Side-chain swaps in a minibinder against an FG-GAP repeat protein

This site on the FG-GAP repeat protein from Thermoleophilia poses a mixed chemical problem. A binder must satisfy the backbone hydrogen-bonding groups of an exposed strand, cover nonpolar side chains and accommodate the arginines among them. All structures and binding outcomes here are computed predictions, and none is measured.

Target sequence: MRSLILATLALAALTPAAEAQPPLCAPEVIESTLIGAGHLTQDDLDADMGVNLVRCGDLTGDGATDVAFTLASGGTAGDTHFGVIQAGADGAGEVVLYKEGYKVGLARHDAKSFDVLQPHYGKRDPNCCPSSFRQTRFTWTGTTFKAGKAKTLKRAPSRFYRA

Starting 65-residue minibinder: MDPGKIYLGEAWVELDGELYEIPYKEFNGVVTILIDKKYSDELADRLAEEVKRMLDFAFEYKVVR

The predicted pose of the binder on its target:
Amino acid sequence: MRSLILATLALAALTPAAEAQPPLCAPEVIESTLIGAGHLTQDDLDADMGVNLVRCGDLTGDGATDVAFTLASGGTAGDTHFGVIQAGADGAGEVVLYKEGYKVGLARHDAKSFDVLQPHYGKRDPNCCPSSFRQTRFTWTGTTFKAGKAKTLKRAPSRFYRA
Amino acid sequence: MDPGKIYLGEAWVELDGELYEIPYKEFNGVVTILIDKKYSDELADRLAEEVKRMLDFAFEYKVVR
């Protein structure tokens, strides 16, 4: 039923089925895009690595829906990668940011920027309970995201890890 | 898509120059949009409509306040 609806032609000036491509914010679309770009493999998915946090919205100011995401490690390292896929004019996604991290959290800052949060462990901190966190702002440049200087926070605002 | 897995996300919605972080969950093609009770009914309806437009992969949408 849903698949047939995607093939339905313009009854009320609806566009052809080709314009009903799966949106980038669907987890399987994120993963297939990363596989196509060479950042993720089927072996990684089989080992329980995969998309965890999804942040859906226009991050590049072009009016199209983009996605910021994290990849889970499946273990105590938490989410170990983060990035952004930008929607192209034809709906195909382009990976415009892909970086390694540790226990990554994501939060929006403004129309063209978002923040990445990671724990910062003192020598005696247990894995559950870092003494501080580093917040890095990523700002859209027109072609990619550029990291600003990290700031130290004493506590993690919950919105960074809200799933 | 992985049947039986719950996916958790946020839609970053812009309305009238304001940014809203709207949590949602997805299970088997059903998107449940979680809209904080602090928002007026009118704003909640507008936010839900924007999230549905952004997440047009779902078979069904539910709005939870």

Each round ranks a variant against the current lead, the best design so far.

Round 1. Glu14→Thr and Leu19→Thr enter together. In the binder's first strand, Glu14 forms a salt bridge with target Arg108; in its second, Leu19 rests against target Arg108 and Asp110. The pair boosts predicted affinity, and this variant becomes the current lead. Thr14 has no lasting contact, Thr19 keeps Arg108, and binder Leu8 gains a backbone hydrogen bond to target Val54, although binder Glu10 loses its salt bridge to target Arg55. Threonine's preference for strands may help, but neither swap can be credited alone.

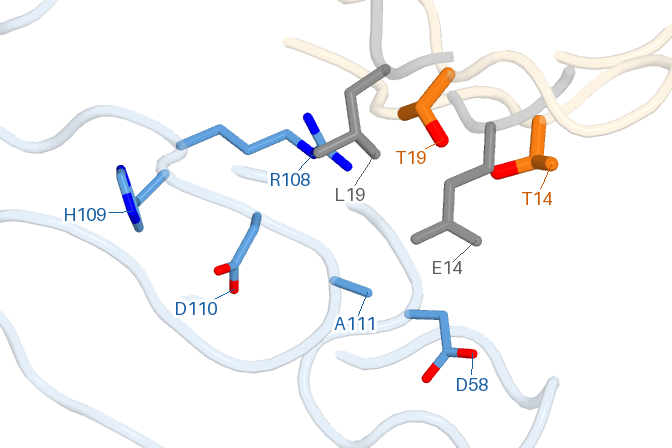
Glu14→Thr and Leu19→Thr, with old side chains gray, new ones orange and target residues, including Arg108 and Asp110, blue. These views use one predicted model apiece and draw its polar contacts as dashes; a bond that most other predictions lack is treated as absent in the text.

Round 2. Ala11→Arg changes a first-strand residue that only grazes target Cys56. Think of it as a large downgrade to predicted binding. The variant cannot be placed reliably on the target, so its contacts are unknown. Probably a long, charged side chain has no room here.

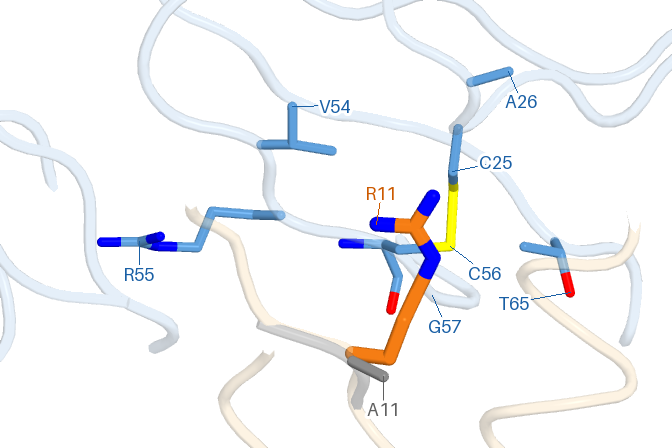
Ala11→Arg, overlaid on the earlier pose, near target Val54, Arg55 and Cys56.

Round 3. Phe57→Leu alters a binder loop residue lying against target Pro23, Cys25, Ala26 and Pro27. As a variant of the current lead, it is predicted to bind about equally well, and it is not kept. Leu57 holds no steady contact and the binder shifts, its Glu10 gaining salt bridges to target Arg55 and Arg162. These may offset the lost packing.

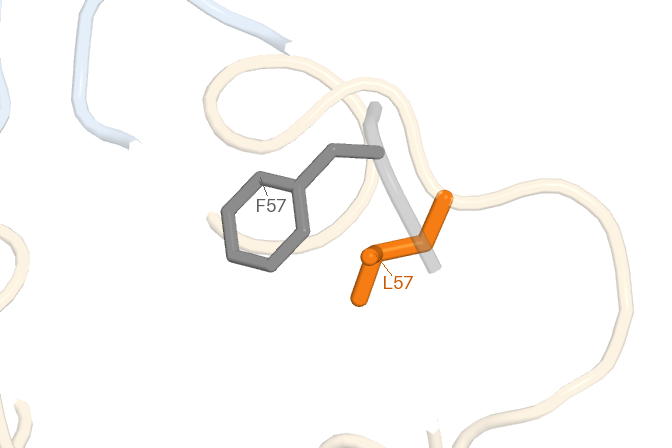
Phe57→Leu, with the old binder overlaid on the new pose and no target residue near enough to draw.

Round 4. Tyr24→His replaces a second-strand ring that brushes target Cys25, Val54, Cys56 and Ala163. Carrying it, the binder is predicted to bind far worse than the current lead. His24 finds no stable partner, and binder Met54 and Leu55 both leave target Cys56. The tyrosine may brace the surrounding interface despite its light contacts.

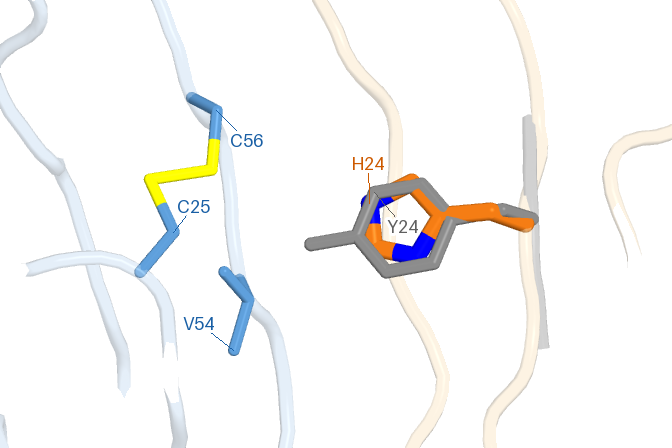
Tyr24→His beside target Cys25, Val54 and Cys56.

Round 5. Glu10→Val changes a first-strand residue that pairs its backbone with target Val54 and Cys56 and lays its side chain along Arg55. On this prediction, the swap would make binding weaker. Val10 retains those contacts and adds target Ala163, while binder Glu21 slips off target Arg108. Removing a negative charge near the target's arginines is the likely cost.

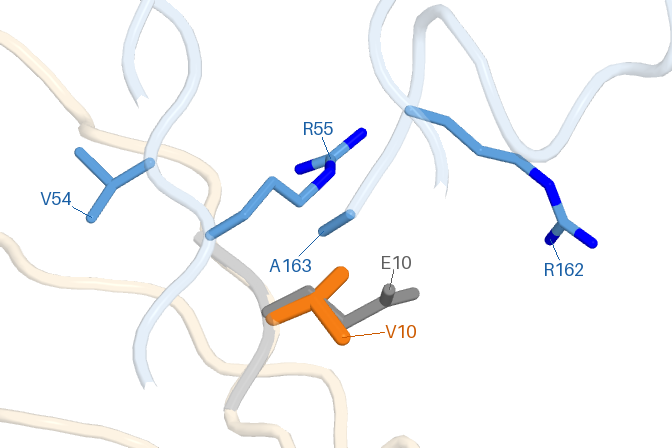
Glu10→Val with target Val54, Arg55, Arg162 and Ala163.

Round 6. Trp12→Met replaces a first-strand residue nestled among target Arg55, Leu59, Ala107 and Arg108, its backbone hydrogen-bonded to Cys56. The swap severely compromises predicted affinity. No trustworthy bound arrangement emerges, which suggests that a slim, flexible methionine cannot stand in for the broad indole ring as an anchor.

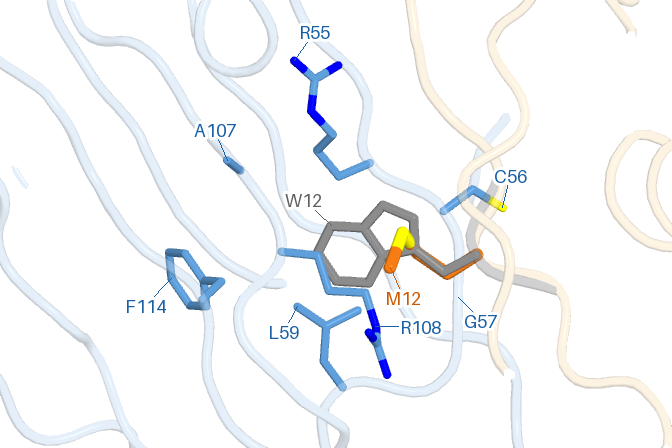
Trp12→Met, overlaid on the earlier pose, among target Arg55, Leu59, Ala107, Arg108 and Phe114.

Round 7. Glu10→Asp shortens the acid that lies along target Arg55. Think of it as a major downgrade to modelled binding. Asp10 keeps the backbone pairing and even forms salt bridges with target Arg55 and Arg162, but binder Pro23 loses target Ala163 and binder Phe57 loses target Pro27. The local contacts do not explain so large a drop; perhaps the shorter acid reaches its partners at the expense of fit elsewhere.

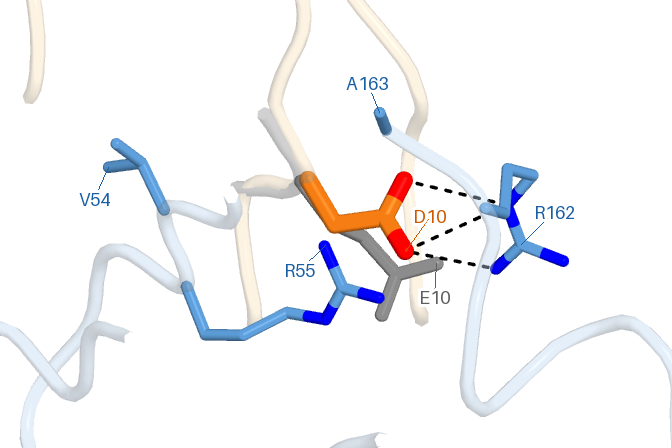
Glu10→Asp near target Arg55, Arg162 and Ala163.

Round 8. Glu26→Val swaps a second-strand residue that just skims target Pro27. As a variant of the current lead, it is a stronger predicted binder, and it is carried forward. Val26 makes no persistent contact, and binder Leu55 and Phe57 lose target Cys56 and Cys25, respectively. The contacts do not account for the gain, though valine may stabilize the binder's own strand.

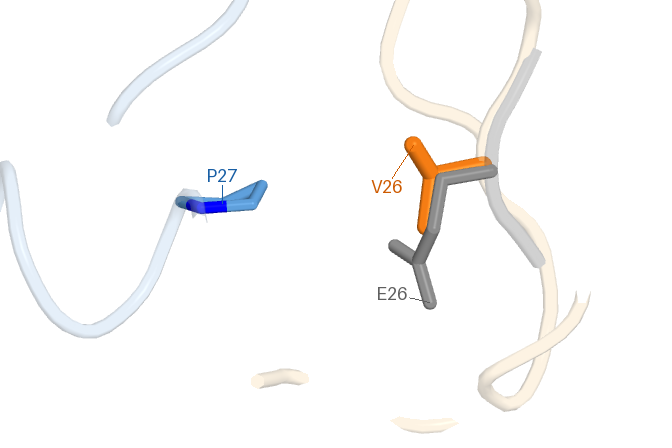
Glu26→Val beside target Pro27.

Round 9. Glu10→Phe puts an aromatic ring where glutamate leans on target Arg55. Carrying it, the binder is expected to bind worse than the current lead. Phe10 preserves the backbone bonds and spreads across target Arg55, Arg162 and Ala163, while binder Glu21 loses target Arg108. Broader packing apparently cannot replace the charge.

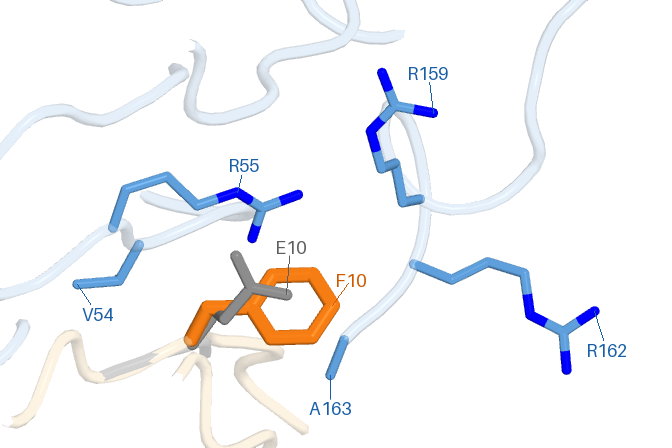
Glu10→Phe among target Arg55, Arg159, Arg162 and Ala163.

Round 10. Glu10→Lys reverses the charge of the side chain touching target Arg55. On this prediction, binding would be much weaker. Lys10 keeps the strand pairing, touches target Ala163 and hydrogen-bonds to the backbone of target Arg159, but its positive charge sits close to Arg55. Repulsion probably outweighs the additions.

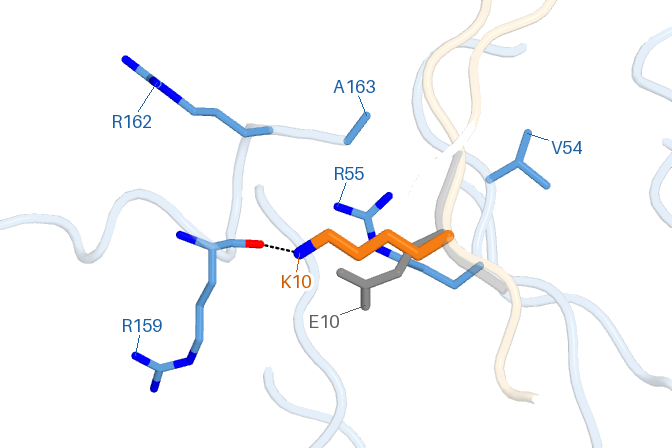
Glu10→Lys with target Arg55, Arg159 and Arg162.

Round 11. Thr19→Ile changes the binder threonine resting on target Arg108. The swap compromises predicted affinity. Ile19 touches both Arg108 and target Asp110, as the starting leucine does. A larger, wholly nonpolar group may suit this charged patch less well than a small polar one.

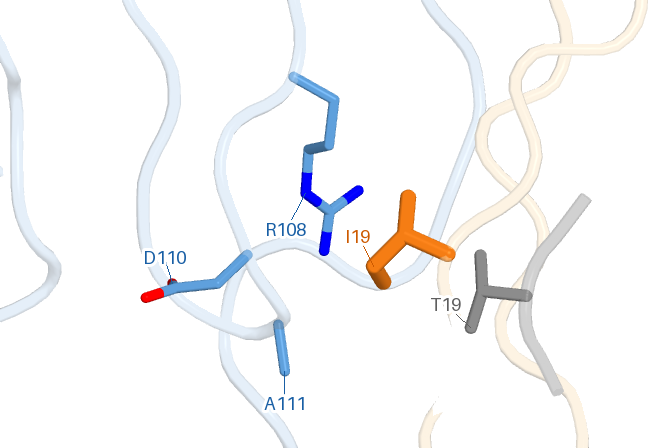
Thr19→Ile near target Arg108, Asp110 and Ala111.

Round 12. Glu10→Val returns, now alongside binder Val26, again replacing the acid against target Arg55. Think of it as a downgrade to computed binding. Val10 keeps the backbone bonds and adds target Ala163, but binder Thr19 and Glu21 both part from target Arg108. The preference for glutamate seems to hold in either background.

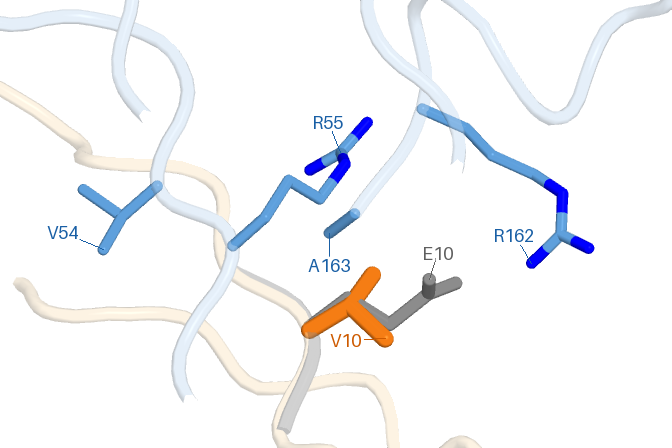
Glu10→Val beside target Val54, Arg55, Arg162 and Ala163.

Round 13. Tyr7→Leu replaces a first-strand ring that sits against target Pro27. As a variant of the current lead, it is a weaker predicted binder. Leu7 still touches Pro27, so no lost partner explains the result. Aromatic faces interact favorably with proline rings, and leucine may provide a poorer version of that contact.

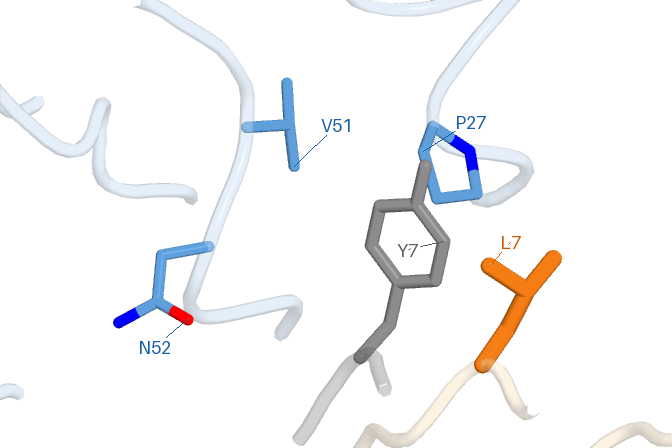
Tyr7→Leu with target Pro27, Val51 and Asn52.

Round 14. Thr19→Glu places an acid where threonine meets target Arg108. Carrying it, the binder is modelled to bind worse than the current lead. Glu19 keeps that contact and adds a salt bridge to Arg108. An exposed ion pair may not repay the cost of shedding water and ordering a flexible side chain.

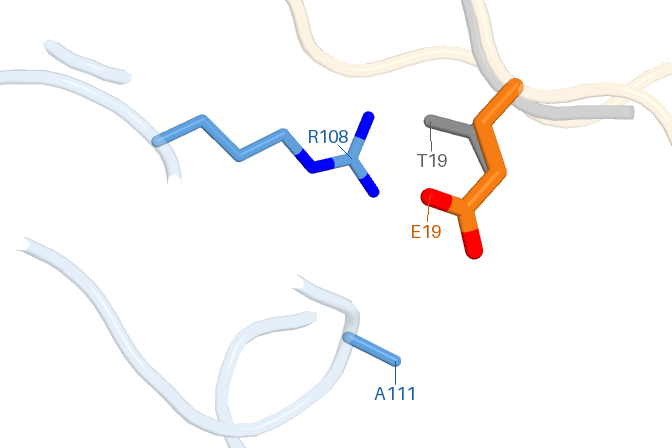
Thr19→Glu near target Arg108 and Ala111.

Round 15. Leu8→Ile and Thr19→Gln enter together. First-strand Leu8 pairs its backbone with target Val54 and touches Ala163, while binder Thr19 contacts target Arg108. On this prediction, the pair would make binding weaker. Ile8 keeps Ala163 but loses the backbone bond, Gln19 adds target Asp110, and binder Val13 and Thr14 gain hydrogen bonds to Arg108. Looser strand pairing or the loss of threonine could be responsible; this round cannot separate them.

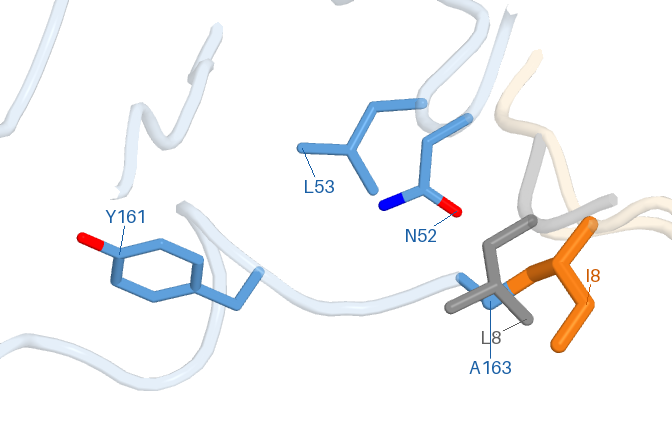
Leu8→Ile among target Asn52, Leu53, Tyr161 and Ala163.

Round 16. Thr19→Asp puts a short acid at the binder's contact with target Arg108. The swap compromises modelled affinity. Like glutamate, Asp19 stays against Arg108 and forms a salt bridge with it. Charge pairing again seems insufficient here, and aspartate's poor fit to strands may add a cost.

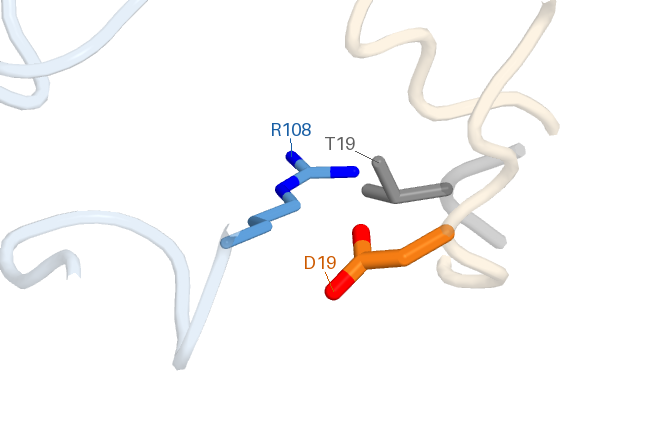
Thr19→Asp beside target Arg108.

Round 17. Gly9→Val adds a side chain where the binder's first strand passes lightly over target Val54, Arg55 and Ala163. Think of it as a steep downgrade to predicted binding. Val9 presses against Val54, and nothing in the contacts clearly explains the drop. Glycine may permit a close approach or a backbone shape that valine cannot.

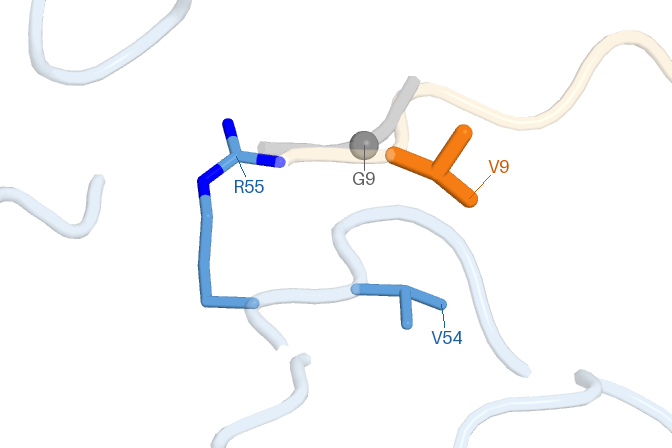
Gly9→Val next to target Val54 and Arg55.

Round 18. Met54→Ile changes a residue of the binder's helix that touches target Cys56. As a variant of the current lead, it is predicted to be a stronger binder, and it is kept. Ile54 holds Cys56 and also reaches target Gly57. The branched, less flexible side chain probably fits this stretch of strand more snugly.

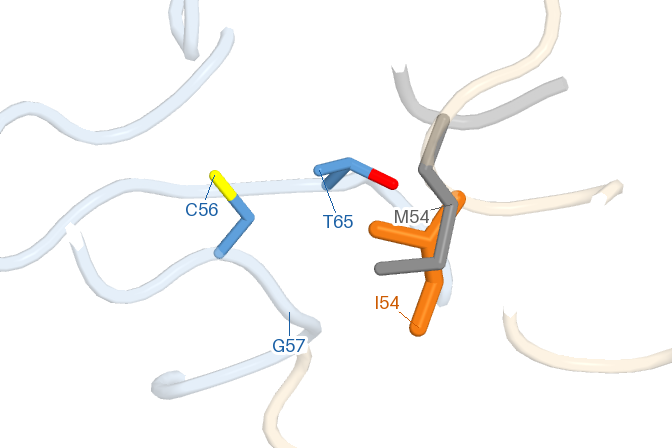
Met54→Ile with target Cys56, Gly57 and Thr65.

Round 19. Glu10→Tyr replaces a glutamate that, in the current lead, lies along target Arg55 and forms salt bridges with it and Arg162. Carrying the swap, the binder is predicted to bind worse. Tyr10 keeps the backbone pairing and contacts target Arg55, Arg162 and Ala163, but the salt bridges are gone. As with phenylalanine, a ring seems a poor trade for the acid.

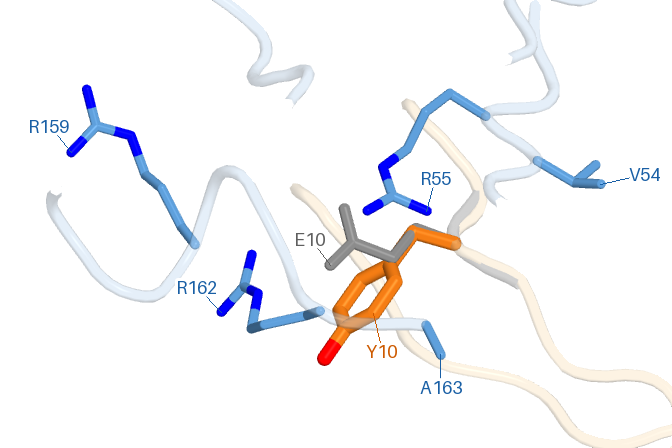
Glu10→Tyr among target Arg55, Arg159, Arg162 and Ala163.

The best design overall comes from round 18 and carries Glu14→Thr, Leu19→Thr, Glu26→Val and Met54→Ile. Its predicted binding ranks far above that of the start, and its interface is modelled with confidence.

Final sequence: MDPGKIYLGEAWVTLDGETYEIPYKVFNGVVTILIDKKYSDELADRLAEEVKRILDFAFEYKVVR

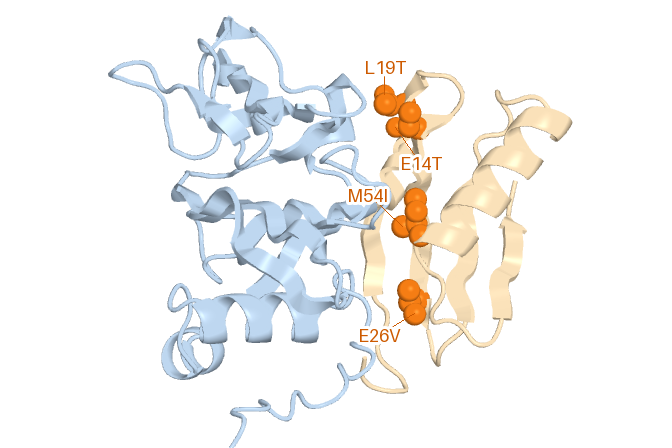
The whole final complex, with the target pale blue, the binder pale orange and side chains that differ from the start as orange spheres.

The predictions favor a binder whose first strand pairs with the backbone of target Val54 and Cys56 through binder positions 10 and 12. At 12 they favor tryptophan, which in the final model lies among target Arg55, Leu59, Ala68, Leu106, Ala107, Arg108 and Phe114. At 10 they favor glutamate, facing target Arg55 and Arg162. Both its charge and its length seem to matter, since the uncharged replacements fare worse, and aspartate and lysine far worse. Binder Glu21 also forms salt bridges with target Arg159 and Arg162, though no swap tests it.

Around this core, the predictions favor keeping binder Gly9 and Ala11 small, retaining tyrosine at 7 and 24, and placing isoleucine at 54, against target Cys56 and Gly57. They also favor valine at 26 and threonine at 19, accompanied by a threonine at 14 that is never tested alone. Position 57 tolerates leucine. The changes to avoid are bulk at 9 or 11, a slimmer side chain at 12, positive charge near target Arg55, and acids or a larger nonpolar group at 19. On this target, an added contact or salt bridge does not by itself mean stronger predicted binding.